User: The target is a FabZ family 3-hydroxyacyl-ACP dehydratase from Pseudoalteromonas.

Target sequence: MNIEYNQLIDRIIEHNSLDAIVCESEVPERAPIFEGHFPGNPIIPGVILIEMMAQAGGYIHMLSKNFEEMAYLATVRSAKFRSFVTPNQVLTIRSKIAHHGDGYLICKAKIYDATGAVVADSELMLKLQRFANEQMRSHIKNIALQAGWKGHDL

Starting nanobody, numbered sequentially along the chain: QVKLQESGGGLVQPGESLTLSCAVSVRNFIPSLMGWYRQAPGKQREMVASILSSGSTDYLDSVKGRFTVSRDNTKNTVKLQMNSLKPEDTAIYYCNAQNIYIIGILDYWGQGTQVTVSS

Here is the predicted structure of the unmutated complex.
Amino acid sequence: MNIEYNQLIDRIIEHNSLDAIVCESEVPERAPIFEGHFPGNPIIPGVILIEMMAQAGGYIHMLSKNFEEMAYLATVRSAKFRSFVTPNQVLTIRSKIAHHGDGYLICKAKIYDATGAVVADSELMLKLQRFANEQMRSHIKNIALQAGWKGHDL
Amino acid sequence: QVKLQESGGGLVQPGESLTLSCAVSVRNFIPSLMGWYRQAPGKQREMVASILSSGSTDYLDSVKGRFTVSRDNTKNTVKLQMNSLKPEDTAIYYCNAQNIYIIGILDYWGQGTQVTVSS
């Protein structure tokens, strides 16, 4: 992950169109956010874990629809943080669409550590809107391609 | 509390150069897209130049070859080098930054800096 760039998904491992996704993300050893959260005890803030789960959920729709719409977080229906997430580990993020609404998704997600333990989970409402501009659409699509998306389901 | 602070505007003669600069007030947030828009009196605001955090750029056709946008993600700044200025470049120039991941589309604007090219 690159927190300063808001790029929280490093790899797209599996995608099932309009259904589910599996992603991976590496927690860096150092990041500016760890200077304040917490000095001498670096921990990923819970809001970053929520954004990570939102990005994974958003990819389910965006990959399936070739980025016709952006999915962004409208509501956190629930979030649970079960363990602290510290630097120098690989996280697995699993998300599925629980409900397709008119212009929104309900996504359920879990984050797993390298041991397979659940460190966080959520239920998120993602709103669907057209991208504000083509540059941003192309940028987000290129991030997904760099993360291993082949332009079709994996 | 993201703020965009512009500088470098002024009054110049045709053919002269200016450099506009814009700084993002925080370093733990690097916008996905930064750019410059301009608005002349009685006209709509138009994109002049934009730059992704990756370094990829886009330009308004009428400024291609004269203007260069650049950014420094370490300093969290964006610059517009304006060469061969013309009277039609006279406008208020606005810095813009965009990010769309946390709360939807986060669109930040500077207060604007006046560029006047005398006729």

Model: Every structure and binding outcome here is a computational prediction, not a measurement.

User: In the first trial, is there any binding penalty from mutating the binder's isoleucine 30 to valine and aspartate 58 to asparagine?

Model: Yes, a predicted penalty. In CDR1, Ile30 rests against the target's Glu4 and Tyr5 and shares a backbone hydrogen bond with Glu4, while Asp58 in CDR2 only grazes target Gln135. The variant has no reliable pose, so neither mutation can be singled out. The starting sequence remains the working design.

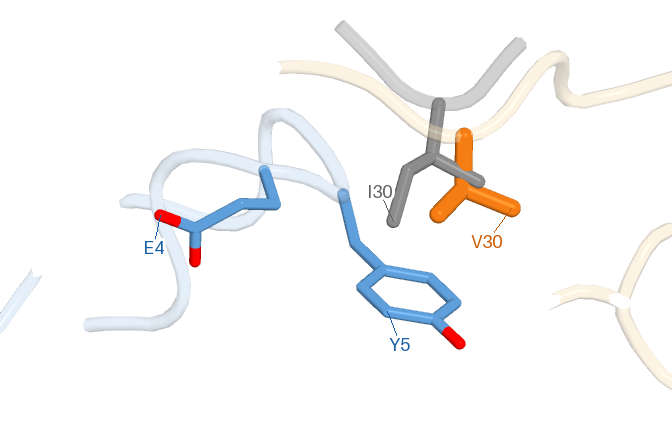
Isoleucine 30 to valine beside Glu4 and Tyr5, with the old side chain gray, the new one orange and target residues blue. Only one of the repeated predictions is pictured each time, with dashes for its possible hydrogen bonds; a bond that most other predictions lack is treated as absent in the text.

User: Could serine 53 to asparagine with isoleucine 105 to valine give the binder a tighter hold?

Model: Yes, a tighter predicted hold. In CDR2, Asn53 keeps serine's packing against target Tyr5 and adds a hydrogen bond to target His139, plausibly because its amide reaches farther. In CDR3, Ile105 brushes target Ala132, whereas Val105 has no lasting contact. The new bond may explain the gain, though it is not tested alone. Both mutations enter the working design.

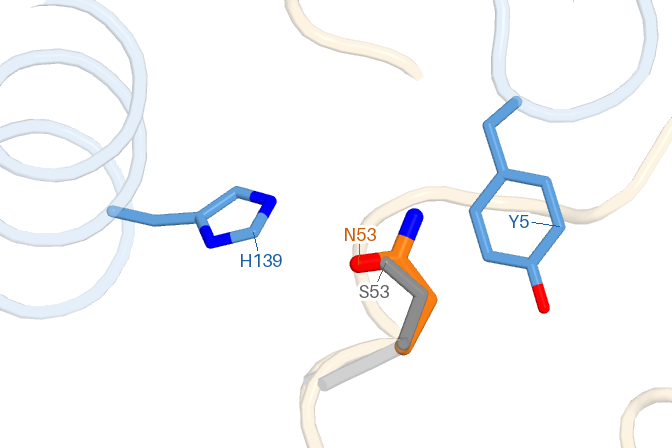
Serine 53 to asparagine, with target Tyr5 and His139.

User: Is the asparagine 28 to arginine variant better, worse or the same as the working design?

Model: Much worse, by prediction. Asn28 in CDR1 lightly touches the target's Glu4 and Pro32. Arginine might seem suited to a neighboring glutamate, but no dependable pose emerges, and the contacts leave the loss unexplained. The mutation is dropped.

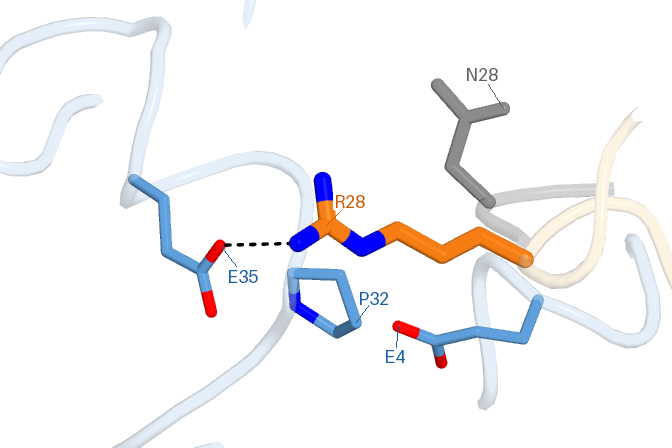
Asparagine 28 to arginine, with target Glu4, Pro32 and Glu35.

User: Any binding penalty from phenylalanine 29 to leucine with isoleucine 30 to lysine?

Model: Yes, the prediction shows a penalty. Lys30 keeps isoleucine's contacts and adds a salt bridge to target Glu4, while Leu29, like phenylalanine, only skims the target. Elsewhere, binder Leu52, Asn73 and Tyr101 lose contacts with target Gln135, Tyr5 and Gln55, respectively. One salt bridge apparently cannot offset those losses, so the working design stands.

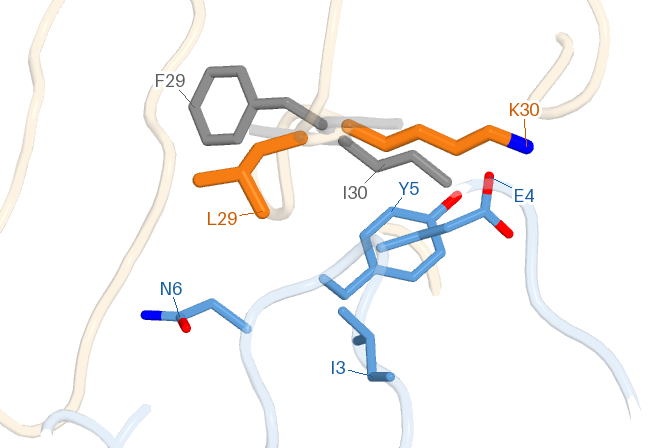
Isoleucine 30 to lysine and phenylalanine 29 to leucine, with target Ile3, Glu4, Tyr5 and Asn6.

User: Could serine 54 to aspartate, isoleucine 102 to leucine and isoleucine 103 to leucine tighten the hold?

Model: No, the predicted hold stays similar. Asp54 packs against target His139, which serine only grazes. In CDR3, however, position 102 loses a backbone hydrogen bond to target Glu51, and packing between position 103 and target Leu73 fades to a light touch. Gains and losses may cancel, and none of these mutations is kept.

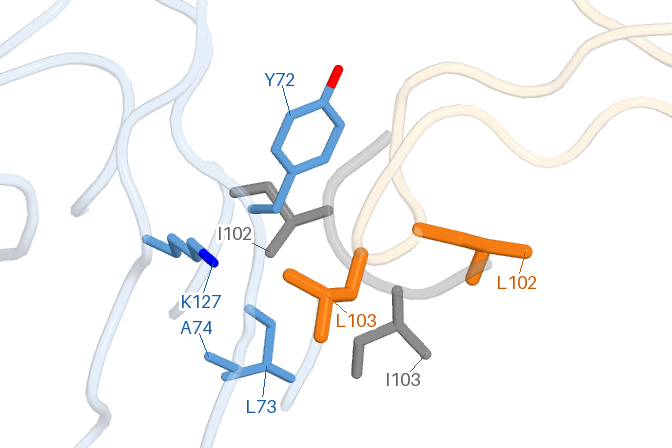
Isoleucines 102 and 103 to leucine near target Tyr72 and Leu73, with the old binder laid onto the new pose.

User: How does a variant with leucine 52 to tryptophan, asparagine 99 to histidine and tyrosine 101 to arginine compare?

Model: It is predicted to bind far worse, with no trustworthy pose. In the working design, Leu52 lies against target Gln135 and His139, Tyr101 against target Gln55, and Asn99 brushes target Asn6 and Met136. Bulky tryptophan might crowd the target's helix, but any of the three mutations could contribute. All are discarded.

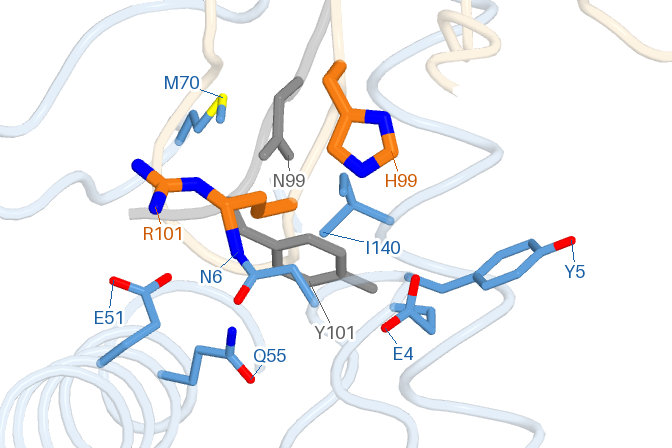
Tyrosine 101 to arginine and asparagine 99 to histidine, with target residues including Asn6, Glu51 and Gln55.

User: Any penalty from asparagine 28 to phenylalanine with tyrosine 101 to arginine?

Model: None predicted, and no bonus either. Phe28 lays its ring against the target's nonpolar Pro32 and Ile33, where asparagine makes little contact. Arg101 gives up tyrosine's packing on target Gln55 for glancing contacts, while binder Ile102 and Val105 gain packing on target Glu51 and Tyr72. Arg101 is tolerable in this combination, but the working design stays unchanged.

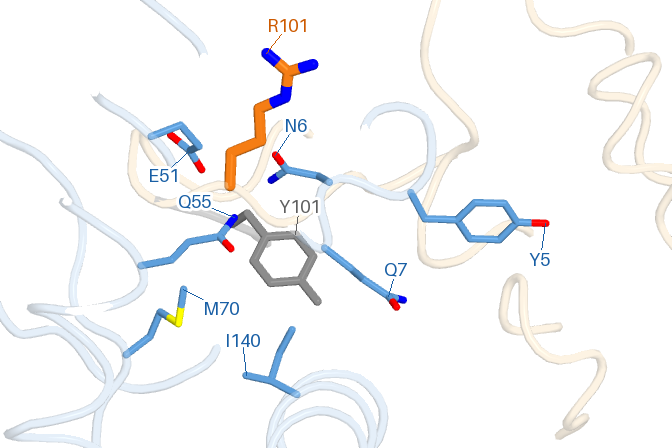
Tyrosine 101 to arginine, with target residues including Asn6, Glu51, Gln55 and Met70.

User: Could isoleucine 30 to glutamate with aspartate 58 to asparagine tighten the hold?

Model: No, the predicted hold is much looser, and the pose is uncertain. Glutamate would put a negative charge where Ile30 packs against target Glu4, so repulsion is plausible. However, Asn58, which removes a charge near target Gln135, also appears in the first trial and may contribute to both losses. Neither mutation is kept.

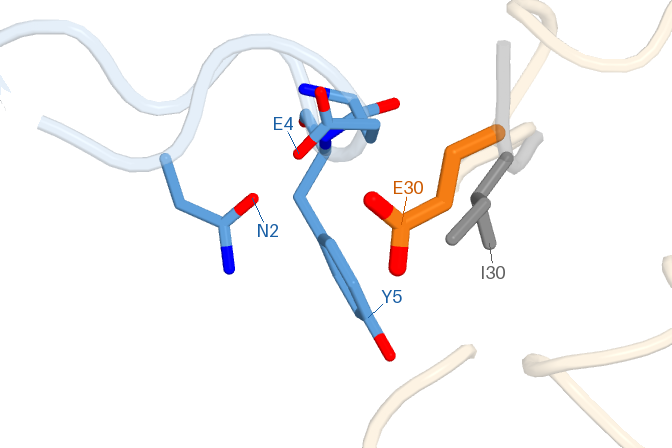
Isoleucine 30 to glutamate near target Asn2, Glu4 and Tyr5, with the variant laid onto the earlier pose.

User: Is tyrosine 101 to phenylalanine better, worse or the same?

Model: Better, according to the prediction. Phe101 retains the packing on target Gln55, adds packing on target Met62 and Ile140, and makes a backbone hydrogen bond to target Asn6. Binder Gln98 also gains a hydrogen bond to target Asn133. In this pose, losing the hydroxyl probably lets the ring settle among nonpolar side chains. Phe101 joins the working design.

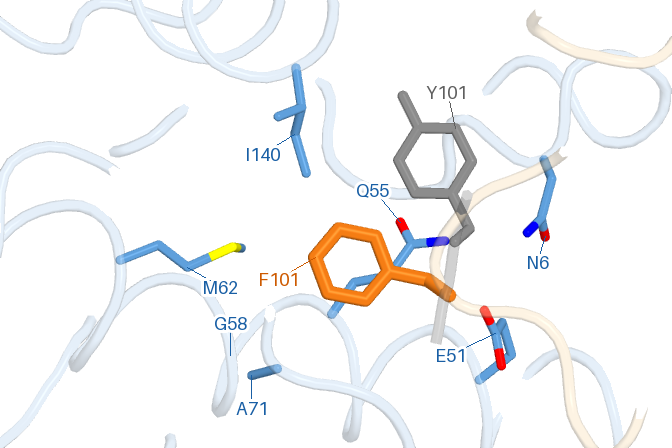
Tyrosine 101 to phenylalanine, with target residues including Asn6, Gln55, Met62 and Ile140.

User: Any penalty from threonine 57 to isoleucine, isoleucine 103 to valine and glycine 104 to arginine?

Model: None; it's a large predicted bonus. Where Ile103 packs on target Leu73, the smaller Val103 forms a backbone-to-backbone hydrogen bond with that strand residue and nestles against target Ala54, Gln55, Ala71 and Tyr72. Arg104 makes a salt bridge to target Glu51, where glycine has no stable contact. Position 57 still only brushes target Gln135.

The pose also shifts. Binder Ile30 loses its packing and backbone bond on the target's Glu4 and Tyr5 loop, while binder Phe29, Ser32 and Ser50 gain contacts with target Tyr5, His139 and Gln135, respectively. Closer fit and charge pairing in CDR3 are likely contributors, though no mutation is isolated. All three are carried forward.

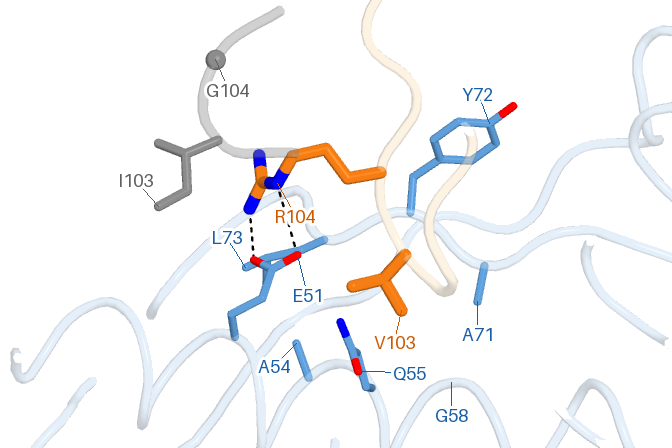
Isoleucine 103 to valine and glycine 104 to arginine near target Glu51, Ala54, Tyr72 and Leu73, with the old binder laid onto the new pose.

User: Could isoleucine 102 to tyrosine with valine 105 to glutamate tighten the hold?

Model: No, it is expected to loosen greatly, and no convincing pose appears. Ile102 now sits among the target's Gln55, Tyr59, Ile140 and Ile143, and Val105 against its Met70, Tyr72 and Met136. Both patches are largely hydrophobic, so tyrosine may be too bulky or glutamate too costly to bury. The working design stands.

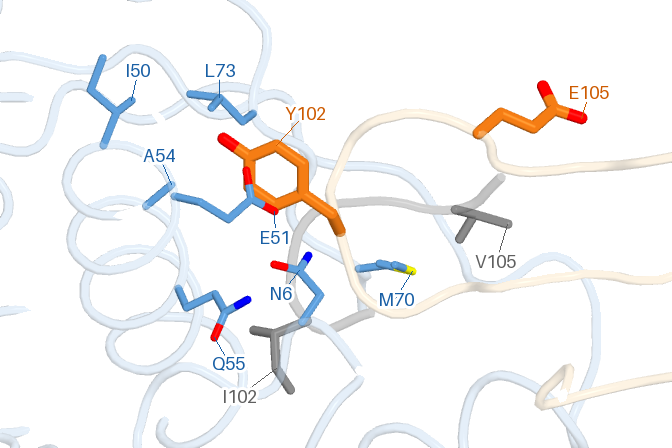
Isoleucine 102 to tyrosine and valine 105 to glutamate near target Glu51, Gln55 and Met70, with the variant laid onto the earlier pose.

User: How does asparagine 28 to arginine compare when combined with phenylalanine 29 to serine and serine 56 to aspartate?

Model: It is predicted to bind better. Arg28 packs against target Glu4 and Pro32, replacing asparagine's faint contacts. Ser29 keeps the packing on target Tyr5 and adds a hydrogen bond to the backbone of target Glu4. Asp56 retains a backbone bond to target Gln135 and adds further hydrogen bonding there. Since Arg28 alone fares badly in the earlier design, its effect seems to depend on the pose or its neighbors. All three enter the working design.

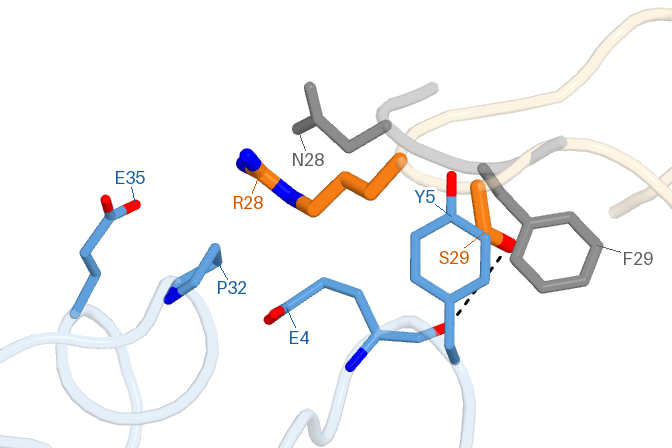
Phenylalanine 29 to serine and asparagine 28 to arginine, with target Glu4, Tyr5, Pro32 and Glu35.

User: Any penalty from arginine 28 to tyrosine, serine 32 to alanine and phenylalanine 101 to tyrosine?

Model: Yes, a large predicted penalty. Tyr28 trades target Glu4 for Ile33 while keeping Pro32. Ala32 lacks serine's hydroxyl, loses the hydrogen bond to target His139 and packs on target Met136 instead. Tyr101 trades target Tyr5 for Glu51. The pose shifts, restoring binder Ile30's contacts with target Glu4 but breaking hydrogen bonds from binder Ser29 and Ser50. Losing these polar anchors may explain the drop. Nothing is kept.

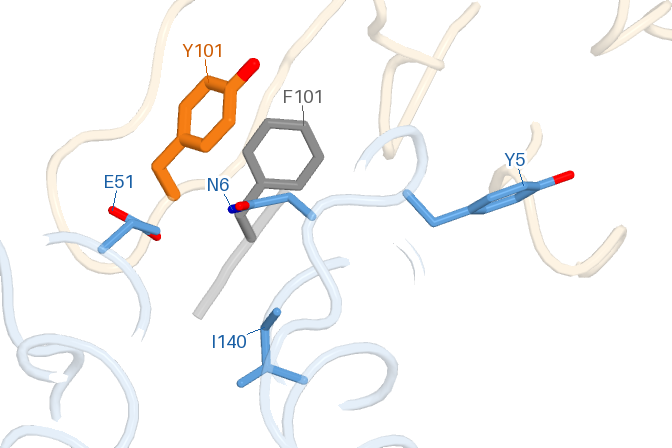
Phenylalanine 101 to tyrosine, with target Tyr5, Asn6, Glu51 and Ile140.

User: Could serine 50 to tyrosine, leucine 52 to lysine and isoleucine 102 to serine tighten the hold?

Model: No, the modelled hold is far looser, with no reliable pose. Ser50 hydrogen-bonds to target Gln135, Leu52 packs against target Gln135 and His139, and Ile102 occupies the hydrophobic patch around target Ile140. Added bulk, added charge and lost nonpolar surface could each hurt. The working design is unchanged.

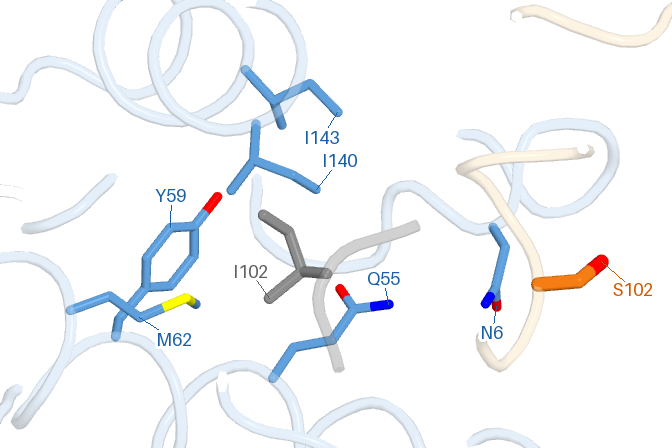
Isoleucine 102 to serine near target Gln55, Tyr59, Ile140 and Ile143, with the variant laid onto the earlier pose.

User: Is isoleucine 30 to valine alone better, worse or the same?

Model: About the same, by prediction. In the current pose, either side chain only grazes target Tyr5, so one less carbon probably matters little. This does not settle the first trial, where Ile30 starts with closer contacts. The working design keeps isoleucine.

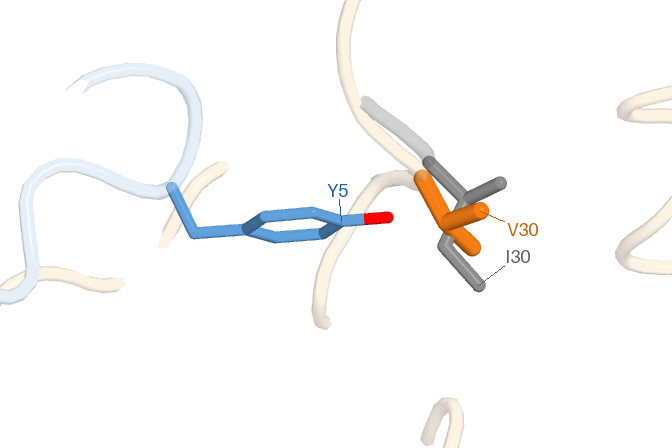
Isoleucine 30 to valine, with target Tyr5.

User: Any penalty from isoleucine 30 to valine with phenylalanine 101 to tyrosine?

Model: None predicted, and no bonus. Val30 still brushes target Tyr5, and Tyr101 packs on target Tyr5 and Asn6 just as phenylalanine does. The ring now has different neighbors than when phenylalanine first helps, and they seem to tolerate a hydroxyl. That points toward Tyr28 or Ala32 in the earlier loss involving Tyr101. Neither mutation is adopted.

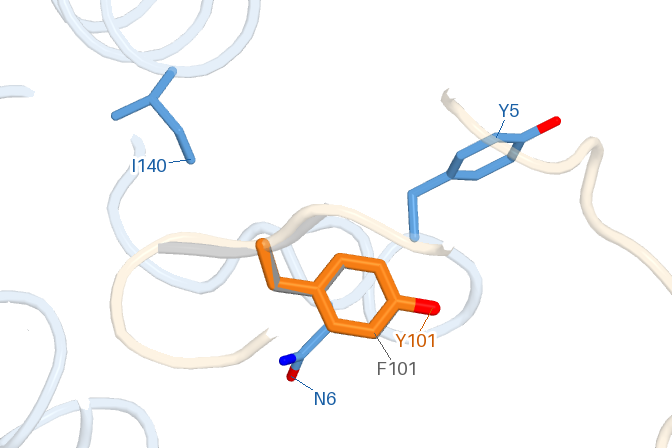
Phenylalanine 101 to tyrosine, with target Tyr5, Asn6 and Ile140.

User: Which design is best overall, and what does this target want?

Model: The best is the working design, which has a confidently modelled interface and is predicted to bind far better than the start. It carries Arg28, Ser29, Asn53, Asp56, Ile57, Phe101, Val103, Arg104 and Val105.

Final sequence: QVKLQESGGGLVQPGESLTLSCAVSVRRSIPSLMGWYRQAPGKQREMVASILNSGDIDYLDSVKGRFTVSRDNTKNTVKLQMNSLKPEDTAIYYCNAQNIFIVRVLDYWGQGTQVTVSS

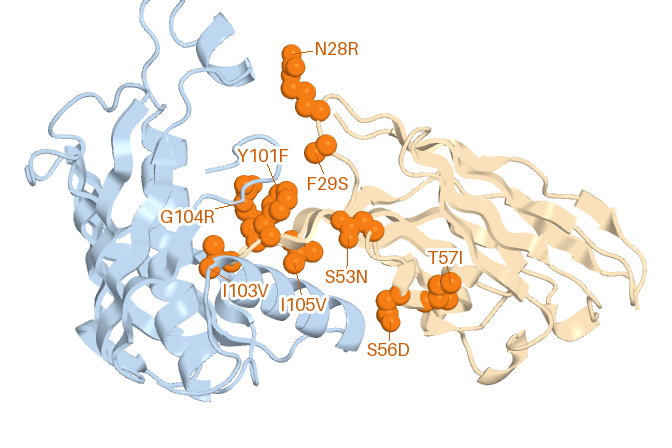
The whole final complex, with the target pale blue, the binder pale orange and side chains that differ from the start as orange spheres.

The predictions favor a largely hydrophobic CDR3. Binder Ile100 and Ile102 cover the target's helical surface around Ile140, compact Val103 bonds through its backbone to target Leu73, and Val105 lies against target Met70, Tyr72 and Met136. An aromatic ring suits binder position 101, and positive Arg104 complements target Glu51.

Around that core, they favor small polar side chains: binder Ser29 for the backbone of target Glu4, Ser32 for target His139, and Ser50 and Asp56 for target Gln135. Binder Leu52 and Arg28 add packing, while position 30 accepts isoleucine or valine in this pose.

They disfavor combinations that put bulk at binder position 50, bulk or charge at 52, tyrosine or serine at 102, negative charge at 105, or that remove Ser32's hydroxyl. These cautions come from grouped mutations, and a side chain's predicted value can change with the pose.